# A nanobody against a MoaD/ThiS family protein

The target is a MoaD/ThiS family protein from Candidatus Hadarchaeia: MVKIEARYLLMFYRYTNKWKEMIELGKERPTVRDFIEELRKRYGQKIIDALIDPKTGDVRYEPDLAEGKKAVRILLNGRMIWWLKGLDTELKDGDVIQLFG

The starting binder is a nanobody, numbered sequentially along its chain: QVQLQESGGGLEQPGGSLRLSCATSGVSSSRYLLGWYRQAPGKQRELVATFFPGYPPVYADFVEGRFTISRDNAKNTVYLQMNGLRPEDTAVYYCHAFNIFRVKSDDGDYWGQGTQVTVSS

Folding the sequences together gives this model.
Amino acid sequence: MVKIEARYLLMFYRYTNKWKEMIELGKERPTVRDFIEELRKRYGQKIIDALIDPKTGDVRYEPDLAEGKKAVRILLNGRMIWWLKGLDTELKDGDVIQLFG
Amino acid sequence: QVQLQESGGGLEQPGGSLRLSCATSGVSSSRYLLGWYRQAPGKQRELVATFFPGYPPVYADFVEGRFTISRDNAKNTVYLQMNGLRPEDTAVYYCHAFNIFRVKSDDGDYWGQGTQVTVSS
């Protein structure tokens, strides 16, 4: 059981109506992808559509002006997951993950 | 060292306007999420507006288009323009800065001392 602190910054506050919460992930070695799936369960597809570009299956690192989608940043312990393993980055107990967009 | 000082609060009539100011020091625009929160007596502190350069500002639903957050980089000052004031806007308003790159769960948010806004009923 991995417990993380999720922080919902800028537009992500609007999807969750809170700026942070503790989330438990039951998977033995959860990744950021597993965290994203937990968000789908809690908040529905709309938060996923804001986070993930369906064409690439990856975070919307660049804006999509045709769809009105903003650039997204996901930080794990203050570091952008782009510089780690992206959505496949492993999460540890006590990690802080921030959605920024 | 981050320092935040609010000003501009006061007593207003319903429908009136106020502009809150937050003088900042030690706040790099590329690292800090800036915002305004408010706290009415007996209630939890709640987000009013938040801002980061290069992104649209985000407002709480109760704002309903009446407030605007902005920053004057030359003066290192964050503003909250409050129009169409209502009695339920009565609260202490706090300036908030958060370094998005700090990692520990016990990281201090930076808060000003607050400025009282009172809207007569």

The site centers on the target's hydrophobic Leu9, Leu10 and Phe100. Around them lie a helix bearing Tyr13 and Arg14, a loop bearing Lys70, and strand residues Arg7, Leu75 and Gln98. All structures here are models, and every binding outcome is a prediction drawn from them rather than a measurement.

## CDR2 and CDR3 over the hydrophobic center

The first trial is Phe52Tyr, in CDR2, where the phenylalanine rests on the target's Leu10 and Phe100. Predicted binding resembles that of the starting design, which remains the current lead. Tyrosine keeps both partners, suggesting that the ring does the work and the hydroxyl adds little.

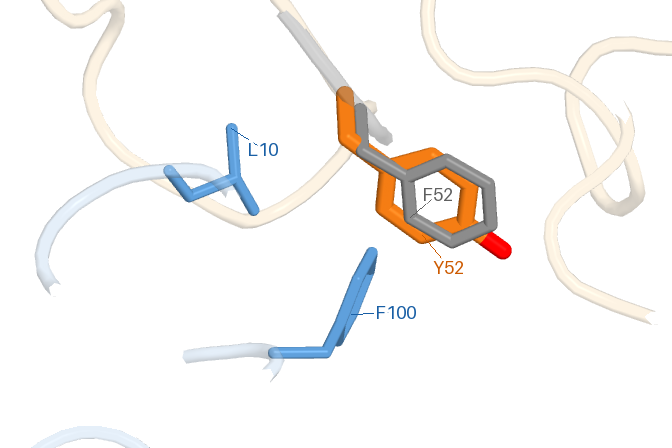
Phe52Tyr beside target Leu10 and Phe100, with the old side chain gray, the new one orange and target residues blue. Each close-up shows one of several predicted models, with close polar atoms joined by dashes; only those that persist from model to model count as bonds in the text.

Phe98Leu replaces a CDR3 ring lying against the target's Arg7, Leu9 and Gln98. After this mutation, the binder shows a large predicted gain in affinity, and the variant becomes the current lead. Leucine keeps Leu9 and trades the other partners for target Trp19. Elsewhere, binder Tyr55 gains a hydrogen bond to the backbone of target Ala71, and binder Val103 meets target Val96. The smaller side chain may let the whole interface settle more snugly.

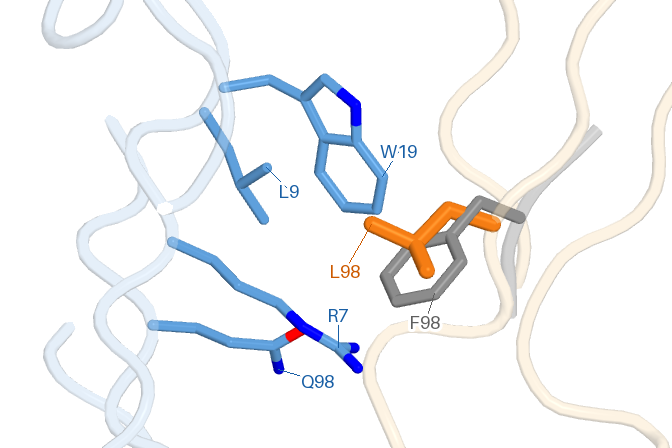
Phe98Leu with target Arg7, Leu9, Trp19 and Gln98.

## CDR2 from the helix to the Lys70 loop

Tyr59Met alters a CDR2 residue that only grazes target Arg14 in the current lead. This mutation is predicted to weaken affinity and is dropped. Methionine forms a backbone hydrogen bond to Arg14, so the contacts do not explain the loss.

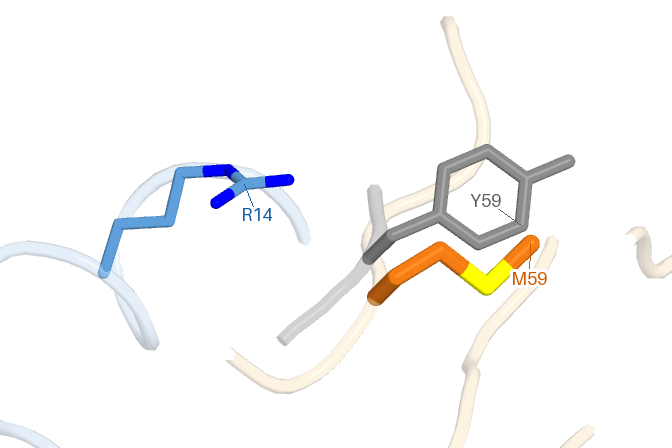
Tyr59Met near target Arg14.

Tyr55Ser removes a CDR2 ring that touches the target's Leu10, Lys70, Phe100 and Gly101 while its hydroxyl bonds to Ala71. With serine here, predicted affinity falls sharply, and Tyr55 stays. The model finds no reliable binding arrangement. Serine has a hydroxyl but presumably lacks both the reach and the packing surface of tyrosine.

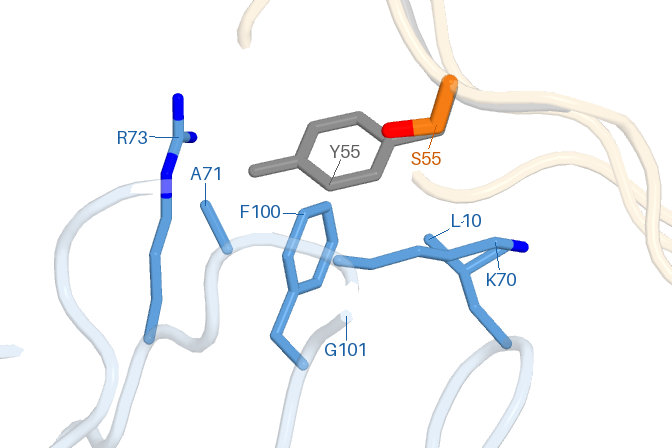
Tyr55Ser with target Leu10, Lys70, Ala71, Arg73, Phe100 and Gly101.

Next door, Pro56Arg replaces a proline that leans on target Lys70. The predicted outcome for target engagement is essentially no change, and the current lead stands. Arginine finds no lasting partner, which suggests that the proline's contact contributes little.

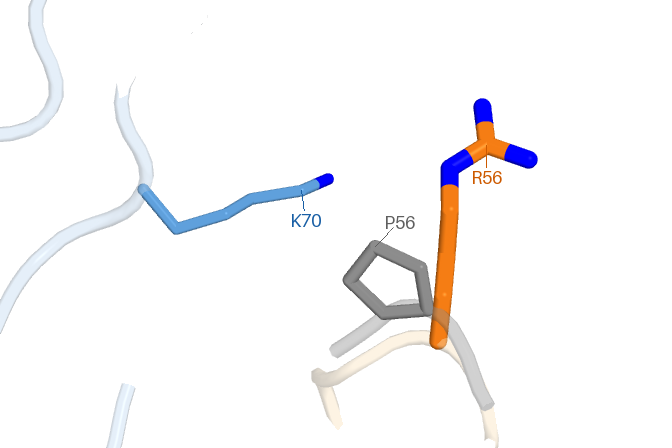
Pro56Arg near target Lys70.

Thr50Ile changes a small CDR2 residue in contact with target Leu10. With this mutation, binding would probably be compromised, so threonine is kept. Isoleucine still touches Leu10. Its extra bulk or missing hydroxyl may matter, but the contacts cannot tell which.

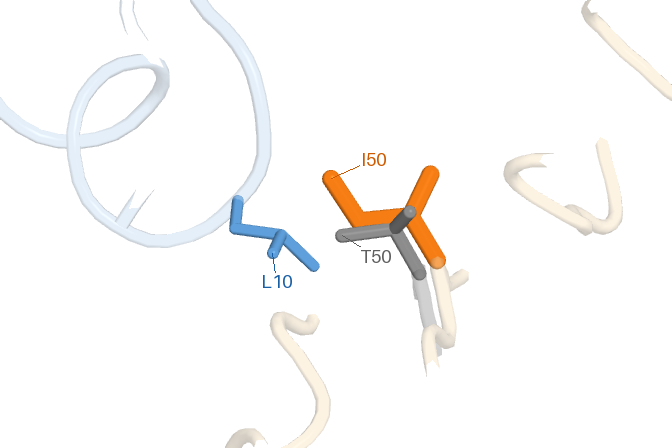
Thr50Ile against target Leu10.

## The polar margins

Lys104Asn falls at a CDR3 position with no persistent target contact in the current lead. Modeled binding by the variant is similar to that of the current lead, which is retained. Asparagine makes no stable contact either, consistent with a tolerant, peripheral position.

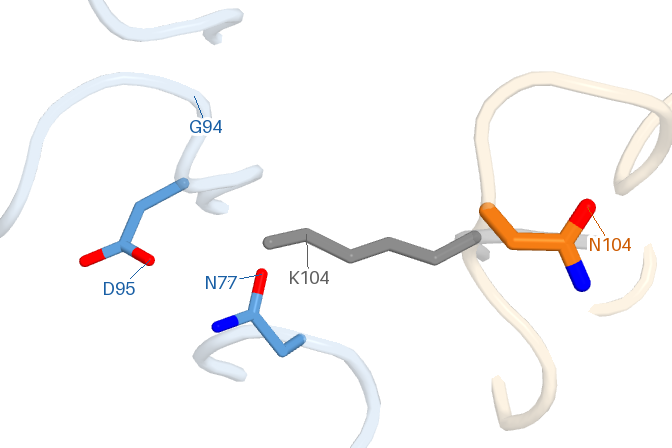
Lys104Asn near target Asn77, Gly94 and Asp95.

Tyr55Phe deletes only the hydroxyl that links this CDR2 ring to the backbone of target Ala71. The binder then shows a large predicted loss in affinity, and the mutation is set aside. Phenylalanine still covers the target's Leu10, Phe100 and Gly101, but the hydrogen bond and the Lys70 contact are gone. The hydroxyl therefore appears to be an important anchor.

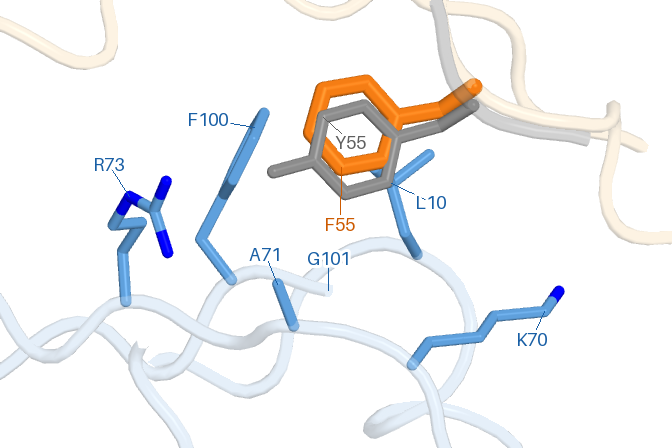
Tyr55Phe with target Leu10, Lys70, Ala71, Arg73, Phe100 and Gly101.

## Around Leu9, Leu10 and Phe100 of the target

Leu33Trp enlarges the CDR1 side chain that nestles against the target's Leu9 and Leu10. The mutation greatly weakens predicted affinity and is not adopted. No convincing docked structure emerges, plausibly because the indole is too large for the space.

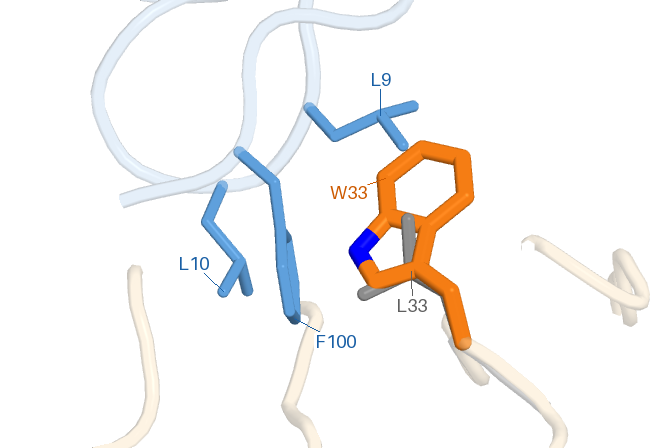
Leu33Trp with target Leu9, Leu10 and Phe100.

Leu33Phe puts a smaller ring against the same leucines. Here the computed affinity slips, and Leu33 remains. Phenylalanine keeps both partners and reaches target Phe100, but binder Val103 loses target Val96. Taken with tryptophan, this suggests that added bulk pries other parts of the interface away.

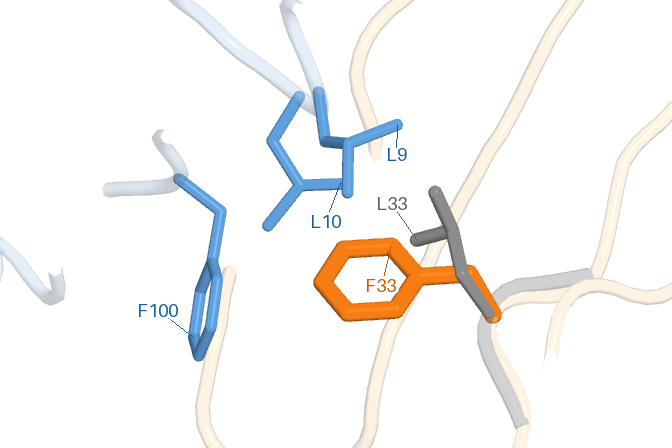
Leu33Phe with target Leu9, Leu10 and Phe100.

Ile100Ser alters a CDR3 residue that sits on target Phe100 and makes a backbone hydrogen bond to target Gln98. The predicted outcome is a heavy loss of engagement, so isoleucine stays. Serine retains both contacts, yet the bond from binder Tyr55 to target Ala71 disappears. Isoleucine probably buries more nonpolar surface and helps hold the binder in register.

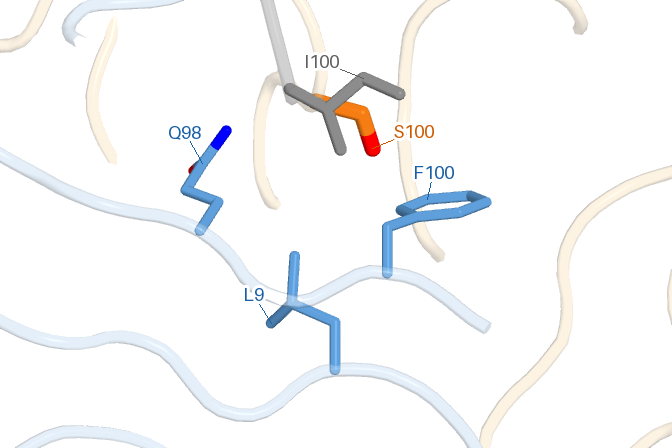
Ile100Ser with target Leu9, Gln98 and Phe100.

Tyr55Leu puts an aliphatic side chain in place of the ring that spans the target's Leu10, Lys70, Phe100 and Gly101 and bonds to Ala71. Binding would probably be severely compromised, and the current lead is unchanged. The binder shifts, leucine touches only Phe100, and binder Pro56 parts from Lys70. All three replacements suggest that this position needs a hydroxyl carried at the end of a ring.

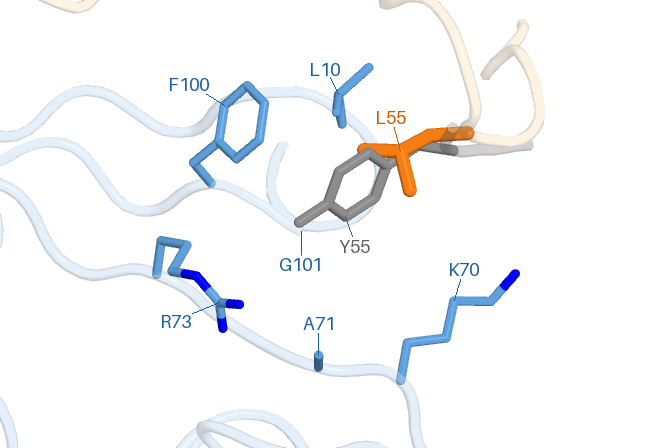
Tyr55Leu with target Leu10, Lys70, Ala71, Arg73, Phe100 and Gly101.

## Beside the target's Arg14

Tyr59Phe strips the hydroxyl from the CDR2 tyrosine that brushes target Arg14. Predicted binding trails that of the current lead, so the mutation is discarded. Like methionine, phenylalanine makes a backbone hydrogen bond to Arg14 to no net benefit. Tyrosine may instead support the binder's own conformation, though the contacts do not show this.

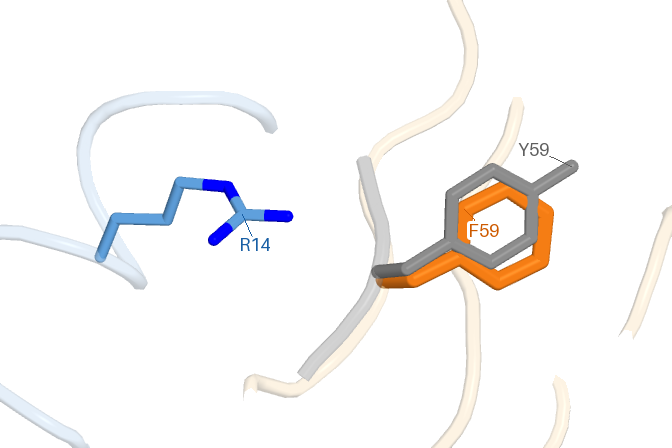
Tyr59Phe near target Arg14.

Tyr59Lys brings a positive charge to that same glancing contact. After this mutation, the binder shows a steep drop in computed affinity, and Tyr59 is retained. The backbone bond to Arg14 appears again, but binder Tyr55 loses its bond to target Ala71. Charge repulsion from Arg14 might add to the cost that every replacement here incurs.

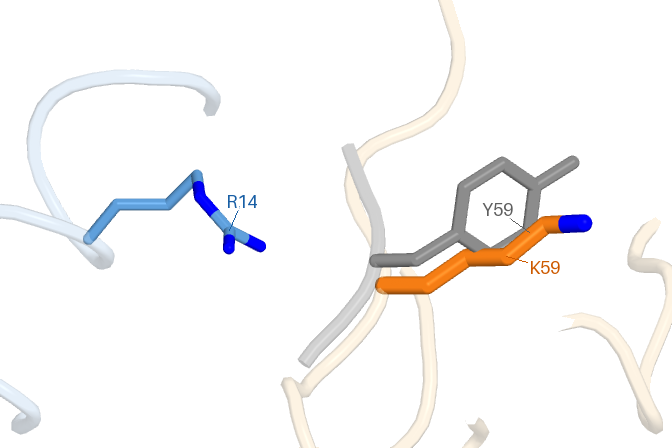
Tyr59Lys near target Arg14.

## Aromatic residues of CDR2 and CDR3

Phe52Gln exchanges the CDR2 ring on the target's Leu10 and Phe100 for a flexible amide. Affinity is predicted to weaken markedly, and phenylalanine stays. The complex can no longer be modeled with confidence. Since tyrosine is tolerated, the likely requirement is a broad ring to cover this hydrophobic surface.

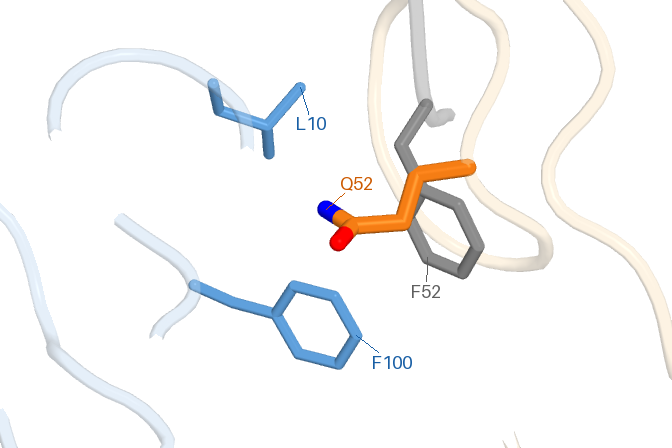
Phe52Gln with target Leu10 and Phe100.

Phe101Tyr adds a hydroxyl to the CDR3 ring resting on target Leu75. Where this mutation is made, predicted affinity climbs, and the variant becomes the current lead. Tyrosine keeps the Leu75 contact and shows no new hydrogen bond. A more polar tip may suit the edge of the site, but the ring's own contacts leave the gain unexplained.

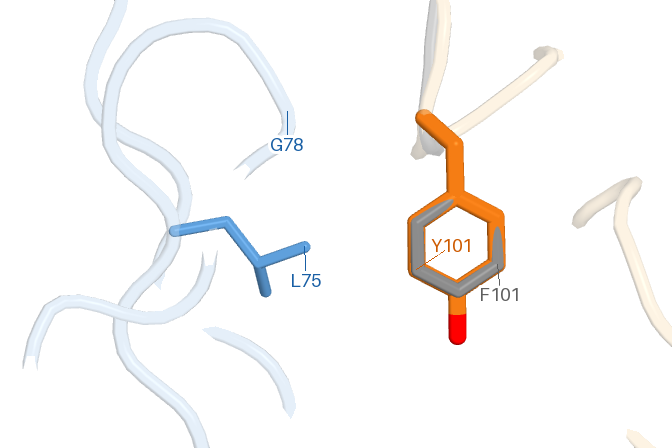
Phe101Tyr with target Leu75 and Gly78.

## The assembled interface

The best design overall carries Phe98Leu + Phe101Tyr: QVQLQESGGGLEQPGGSLRLSCATSGVSSSRYLLGWYRQAPGKQRELVATFFPGYPPVYADFVEGRFTISRDNAKNTVYLQMNGLRPEDTAVYYCHALNIYRVKSDDGDYWGQGTQVTVSS

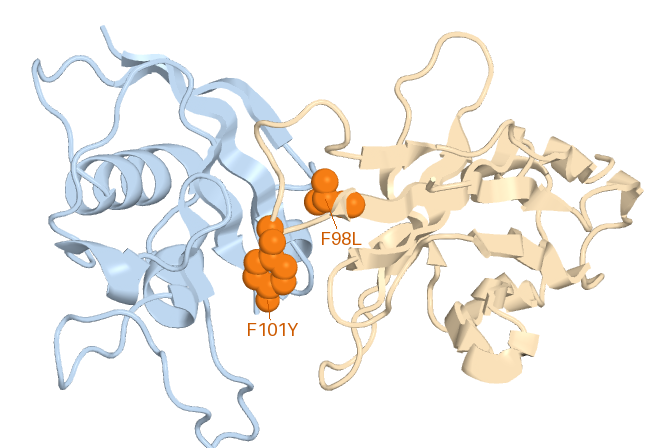
The final complex, with the target pale blue, the binder pale orange and the side chains that differ from the start as orange spheres.

This design is predicted to bind far better than the starting nanobody, although its modeled interface is only moderately confident. In that model, binder Tyr37 and His96 join Leu98 around target Trp19. Binder Lys104 also reaches the target's Asn77, Gly94 and Asp95, forming a salt bridge with the last, but no trial tests its value in this final background.

The predictions favor closely fitted cover for the target's Leu9, Leu10 and Phe100. On the binder, that means leucine at 33 and 98, threonine at 50, an aromatic ring at 52 and isoleucine at 100. They favor tyrosine at 55, with its hydroxyl anchored to the backbone of target Ala71, and also at 59 and 101, for less evident reasons. Binder positions 56 and 104 tolerate the substitutions tried. The changes to avoid, on the same predictions, are extra bulk at 33, 50 or 98, glutamine at 52, serine at 100, lysine at 59, and anything that breaks the hydrogen bond made by Tyr55.